A patch of β-strands poses an awkward chemical problem: a binder has to cover greasy side chains while also satisfying the polar groups and exposed backbone between them. The site here, on the IPT/TIG domain of contact site A protein from Dictyostelium discoideum, mixed tyrosine, proline, valine and isoleucine with glutamines and an aspartate. Every structure below was modelled, and every outcome was predicted from those models rather than measured.

The target sequence was: PTITAVSNGKFGVPTYITITGTGFTGTPVVTIGGQTCDPVIVANTASLQCQFSAQLAPGNSNFDVIVKVGGVPSTGGNGLFKYT

The starting binder, a nanobody, was: QVQLQESGGGLVQAGGSLRLSCAASGTIDSIRVSGWYRQAPGKERELVASIYSGGVTFYADSVKGRFTISRDNAKNTVYLQMNSLKPEDTAVYYCAVSDKGKKPRYGGFAYWGQGTQVTVSS

Modelled complex:
Amino acid sequence: PTITAVSNGKFGVPTYITITGTGFTGTPVVTIGGQTCDPVIVANTASLQCQFSAQLAPGNSNFDVIVKVGGVPSTGGNGLFKYT
Amino acid sequence: QVQLQESGGGLVQAGGSLRLSCAASGTIDSIRVSGWYRQAPGKERELVASIYSGGVTFYADSVKGRFTISRDNAKNTVYLQMNSLKPEDTAVYYCAVSDKGKKPRYGGFAYWGQGTQVTVSS
Repeated sequence: PTITAVSNGKFGVPTYITITGTGFTGTPVVTIGGQTCDPVIVANTASLQCQFSAQLAPGNSNFDVIVKVGGVPSTGGNGLFKYT
Repeated sequence: QVQLQESGGGLVQAGGSLRLSCAASGTIDSIRVSGWYRQAPGKERELVASIYSGGVTFYADSVKGRFTISRDNAKNTVYLQMNSLKPEDTAVYYCAVSDKGKKPRYGGFAYWGQGTQVTVSS
């Protein structure tokens, strides 16, 4: 799978994330900055949603996003998540 | 066991409105998200709208501004208000509900309804 866009988060509260890309099939697993984003809801093969309830350290403004499909990690998601 | 029953589908002229309902029977441990999907002939099933337990909603671009998802927790029922309907909205509409304690099937949802037909004539 690939990632082309990730919506921004808001520090201090759980955030609902939309991820745009390709190859979103089955039941993907999503992590942001190494922390799980769940539940994951597949809208179609190019779009998914998940709830990110973890809080990452705010001093780092950009975090890596990984979508795994069938154990295969995505490309393109490096540094795409930030707080606003 | 949980069963989902859709209602409110039917035939409507373009520009018209329909309200779909999806009532859940049985016991659900913890609902985190409810959604409506649709599938037109020859096309893949696609998410139309979703609503999380905290009330946040998401919509497909093709229906944003025209469709509204809502949930009545007391009745354990999810709704889809469909306004300004177009012929391209013609599809079978399926409701889906998550359950924290159950393995998801398609799209992250544990339970699926049998579908209700919506036909929009020009």

Numbering is sequential along each chain, not by an antibody scheme. At the start, the binder's CDR1 met target D38, P39 and I41, its CDR2 faced Y16 and Q49, and its CDR3 reached I41 and V42. Binder framework residues Y37 and L47 hydrogen-bonded to the backbone of target V42 and A43. Each step changed the template, meaning the best binder so far.

The first step changed R to W at position 32 and G to I at position 54, and predicted affinity was lower. In CDR1, R32 had formed a salt bridge and a hydrogen bond with target D38 and rested against P39, while G54 in CDR2 had no steady contact. The variant could not be placed reliably, so either the lost charge or the added bulk might have been responsible.

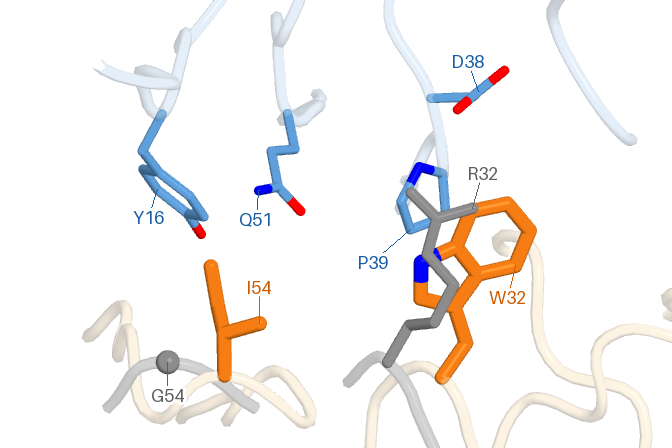
R to W at 32 and G to I at 54, with old side chains gray, new ones orange, and target Y16, D38, P39 and Q51 blue. Throughout, dashed lines are the polar contacts of just the one model drawn; the text goes by what most predictions agree on, which may be fewer bonds.

Changing R to S at position 32 and G to Y at position 107 left predicted binding about the same, and the template stayed. Serine gave up target D38 and only grazed P39. In CDR3, tyrosine kept glycine's backbone hydrogen bond with target V42 and added packing against it. A loss and a gain may have cancelled.

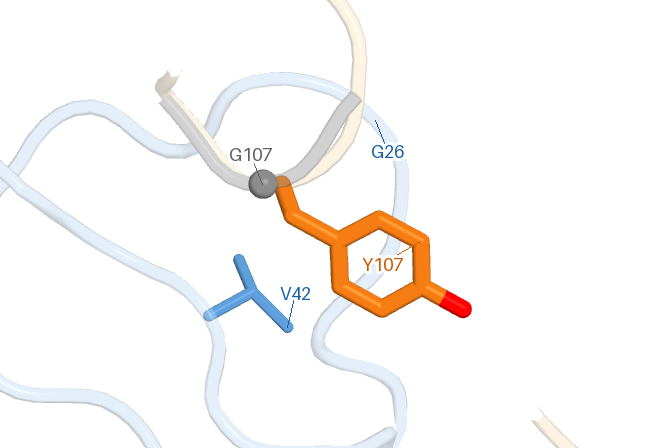
G to Y at 107, beside target G26 and V42.

With Y to F at position 52 and G to I at position 107, predicted binding was stronger. Binder Y52 had leaned only on target Y16, whereas F52 also reached P39, I41, Q49, C50 and Q51, suggesting that the ring settled more snugly without its hydroxyl. Binder I107 kept the backbone bond with target V42, packed against that residue and gained a backbone bond with G26. Either change could have helped, and both entered the template.

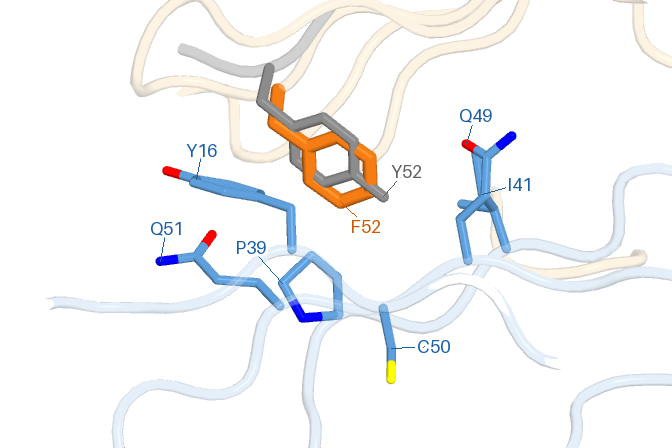
Y to F at 52, among target Y16, P39, I41, Q49, C50 and Q51.

Next came R to S at position 32 with S to P at position 50, and predicted affinity was far lower. No dependable binding geometry emerged. Serine could not reproduce the salt bridge to target D38, and proline lacked the hydroxyl of binder S50, which had hydrogen-bonded to target Q49. Since S32 had been tolerated in another pairing, proline was the likelier culprit.

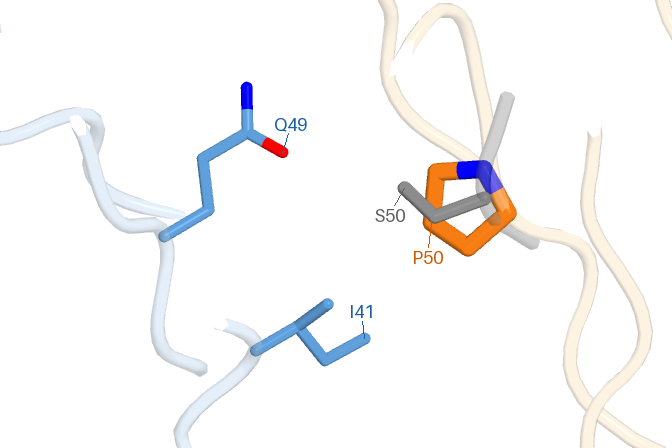
S to P at 50, near target I41 and Q49.

The combination of F to I at position 52 and F to Q at position 109 was far inferior by the score. It removed both the broadly packed CDR2 ring and the CDR3 ring that lay on target I41. The resulting complex was uncertain, but a loss of hydrophobic cover was a plausible cause.

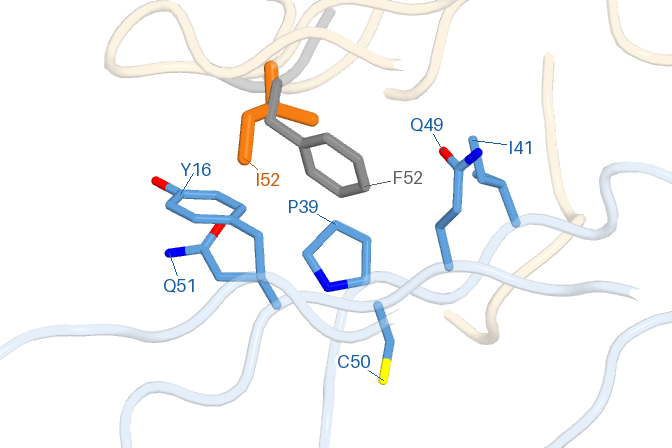
F to I at 52, overlaid on the earlier pose with target Y16, P39, I41, Q49, C50 and Q51.

On its own, F to Y at position 109 was expected to reduce affinity sharply. Only a hydroxyl had been added to the ring touching target I41, yet the binder no longer had a reliable placement. Perhaps that group found neither room nor a hydrogen-bond partner.

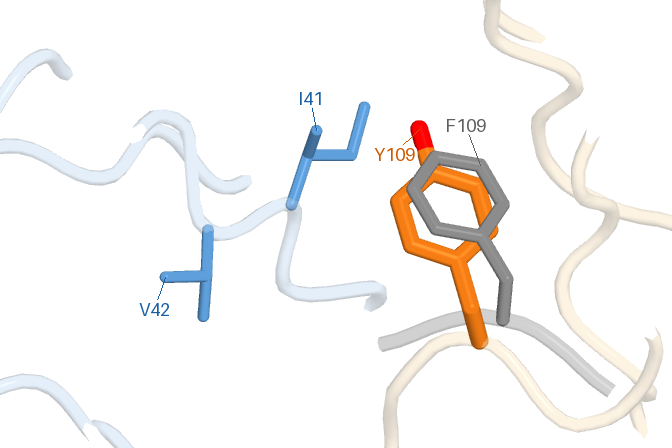
F to Y at 109, beside target I41 and V42.

Predicted binding was weaker after changing V to F at position 56 and F to L at position 109. The new residues still touched target Y16 and I41 respectively, and binder L47 gained contact with I41. However, binder I107 lost its backbone bonds with target G26 and V42, along with its packing on V42. The cost seemed to lie in a shift of CDR3, a reminder to look beyond the changed residues.

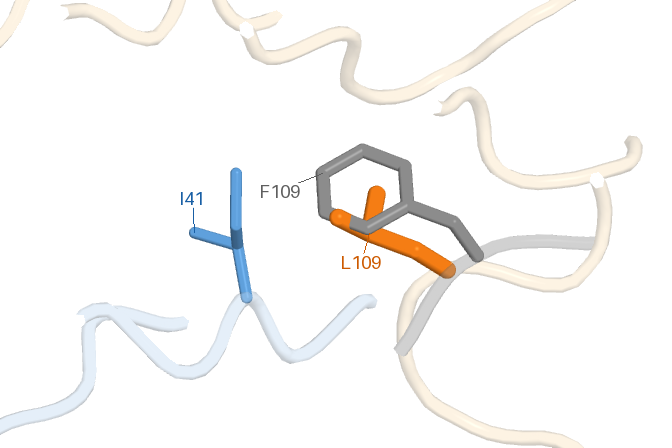
F to L at 109, with target I41.

The following step changed V to R at position 56 and R to K at position 105, and predicted affinity was higher. The contacts offered little explanation: binder residue 56 still lay against target Y16, and residue 105 still just brushed target T27. Arginine's flat, charged tip can interact favorably with an aromatic ring, which may have contributed. Both changes were carried forward.

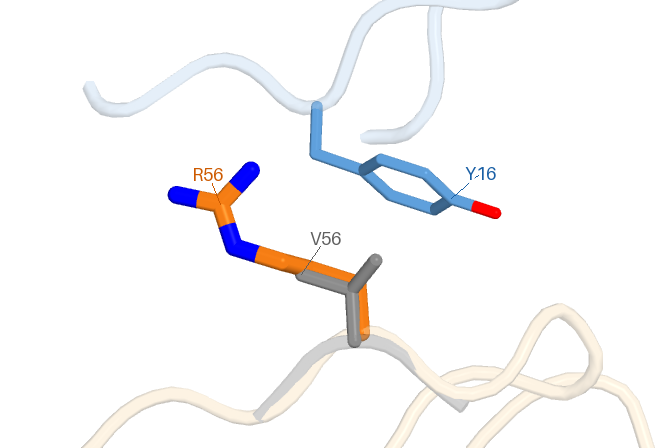
V to R at 56, beside target Y16.

Pairing R to W at position 32 with S to F at position 50 made predicted binding much weaker. Large aromatics replaced the polar partners of target D38 and Q49, and the complex could not be modelled with confidence. Lost polar bonds, crowding or both may have been at work.

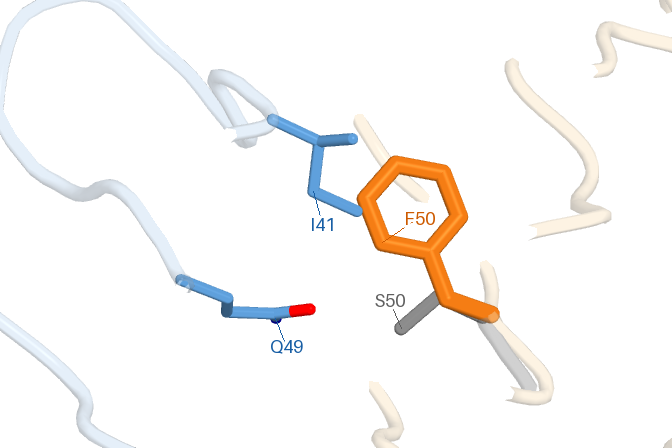
S to F at 50, overlaid on the earlier pose with target I41 and Q49.

A variant with F to Y at position 52 and R to Q at position 56 was inferior by the score. Tyrosine gained a hydrogen bond to target Q49, but its packing shrank to Y16 alone. Glutamine still touched Y16, though without a positive charge. The new hydrogen bond apparently did not repay what the pair gave up.

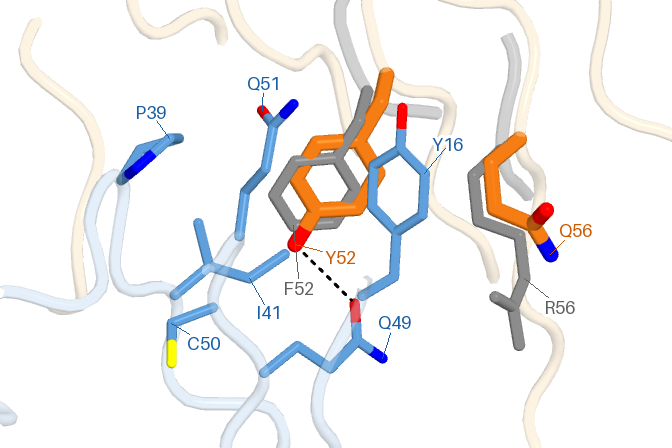
F to Y at 52 and R to Q at 56, with target Y16, P39, I41, Q49, C50 and Q51.

Changing R to I at position 56 gave lower predicted affinity. Both side chains lay against target Y16, so contact alone did not explain the difference. This step isolated arginine's advantage over isoleucine, and suggested that charge or reach suited the ring better than a branched hydrocarbon did.

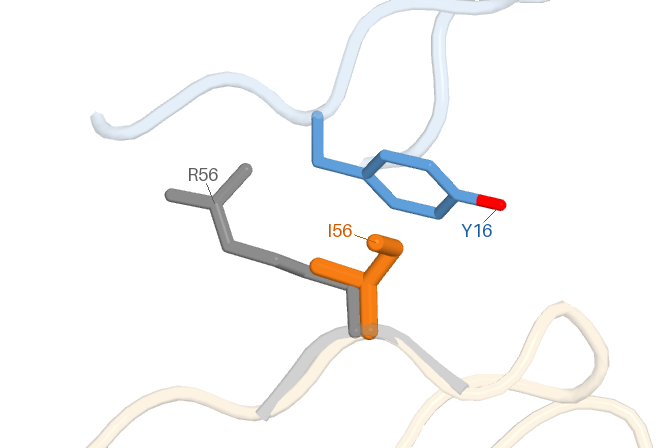
R to I at 56, beside target Y16.

With P to L at position 104, predicted affinity was much lower. This CDR3 proline had hardly met target T27, yet its replacement left the binding geometry unresolved. Because proline restricts the backbone, its value probably lay in shaping the loop.

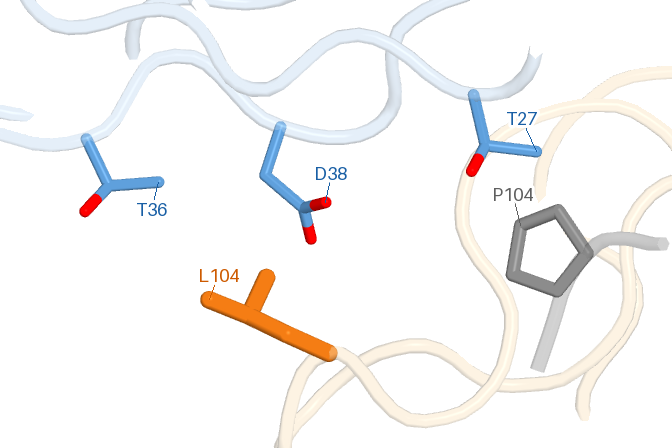
P to L at 104, overlaid on the earlier pose with target T27, T36 and D38.

The change of I to W at position 107 was expected to enhance affinity. Tryptophan retained the backbone bonds with target G26 and V42 and extended the packing from V42 to N44. Nearby, binder K105 gained a backbone hydrogen bond to target T27. The broad indole seemed to cover more surface while leaving the loop anchored, and it joined the template.

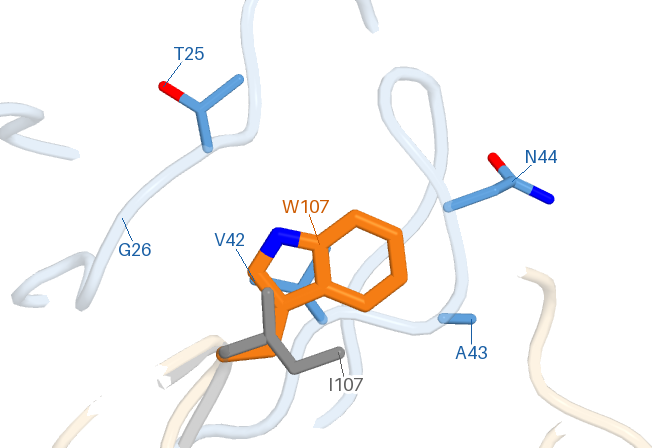
I to W at 107, among target T25, G26, V42, A43 and N44.

Together, F to W at position 58 and G to A at position 108 made predicted binding far weaker. In CDR2, F58 had rested on target Y16 and Q49, while G108 in CDR3 had skimmed G26, T27, V40 and I41. Both changes added bulk, and without a trustworthy model of the complex neither could be singled out.

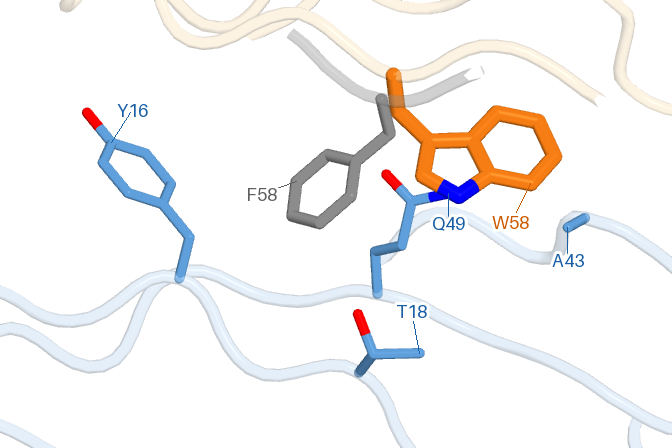
F to W at 58, near target Y16, T18, A43 and Q49.

Taken alone, G to E at position 108 was far inferior by the score. Glycine's light contacts gave way to an uncertain placement. Glutamate may have forced both bulk and charge into a narrow gap by target T27 and V40.

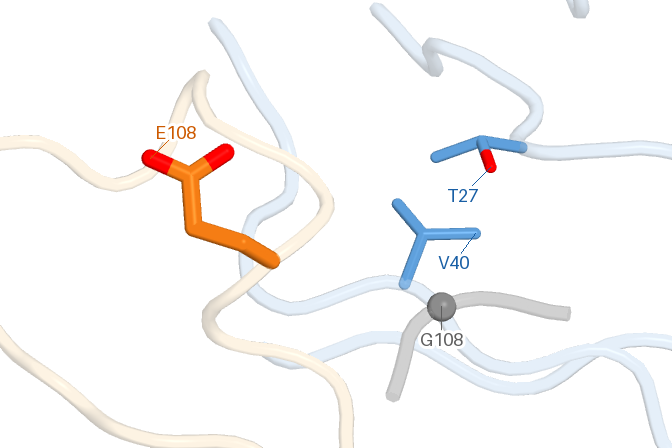
G to E at 108, overlaid on the earlier pose with target T27 and V40.

Changing G to L at position 108 was expected to reduce affinity greatly, and again no clear binding mode appeared. Since a greasy side chain fared poorly just as a charged one had, the position probably depended on glycine's small size or backbone freedom.

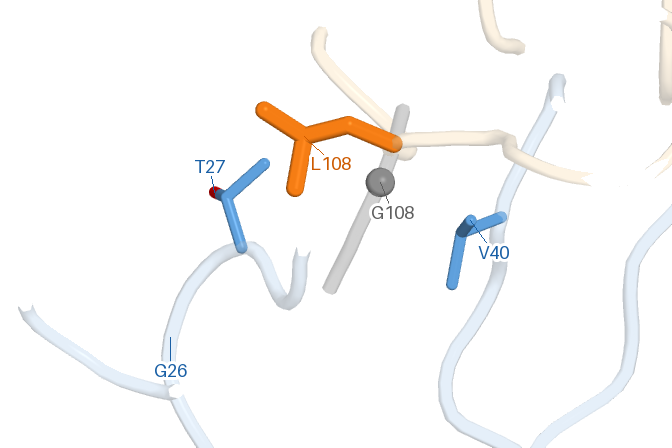
G to L at 108, overlaid on the earlier pose with target G26, T27 and V40.

After S to L at position 50 and F to M at position 109, predicted affinity was far lower. Leucine could not supply serine's hydrogen bond to target Q49, and methionine put a flexible chain where a ring had covered target I41. The modelled arrangement was unreliable, and either loss could have mattered.

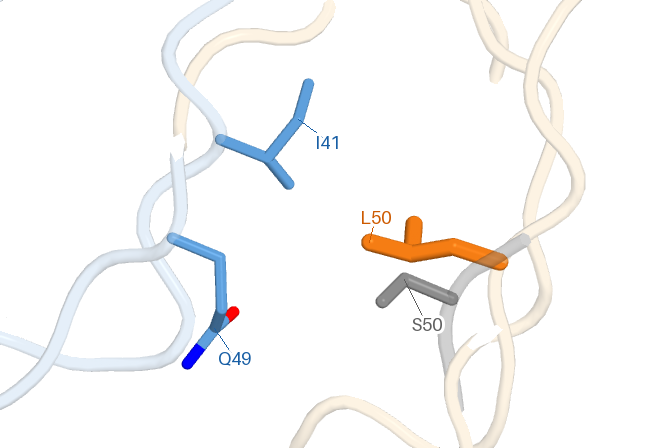
S to L at 50, near target I41 and Q49.

The best design overall carried Y to F at position 52, V to R at position 56, R to K at position 105 and G to W at position 107. Its predicted binding was far stronger than that of the starting nanobody, and its interface was modelled with confidence.

Its sequence was: QVQLQESGGGLVQAGGSLRLSCAASGTIDSIRVSGWYRQAPGKERELVASIFSGGRTFYADSVKGRFTISRDNAKNTVYLQMNSLKPEDTAVYYCAVSDKGKKPKYWGFAYWGQGTQVTVSS

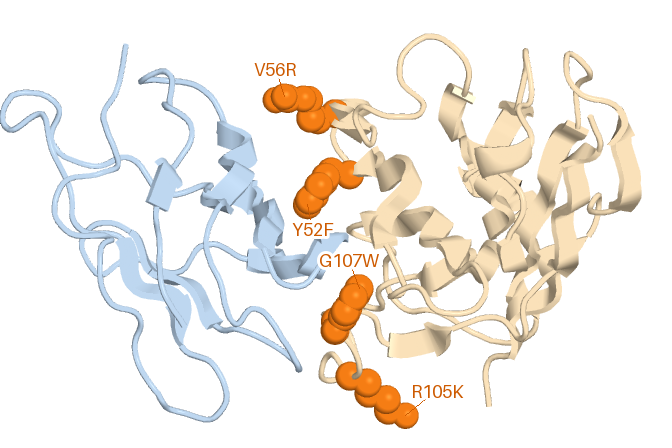
The whole final complex, with the target pale blue, the binder pale orange and side chains that differ from the start as orange spheres.

Against this target, the predictions favored aromatic cover combined with backbone hydrogen bonds. Binder F52 spanned the patch around target Y16, P39 and I41, F109 lay on I41, and W107 covered V42 and N44 while its backbone bonded to G26 and V42. Target Y16 also met binder F58 and R56, where arginine was preferred to isoleucine. The favored designs kept binder R32 for target D38, the small polar S50 for target Q49, and the framework bonds to target V42 and A43, although none of these was tested alone, and neither was binder K105.

The predictions argued against a hydroxyl on the binder's ring at 109, and probably at 52, and, from paired changes only, against proline or bulk at 50. They also strongly favored keeping binder P104 and G108, whose modest contacts understated their apparent role in fitting CDR3 to the target.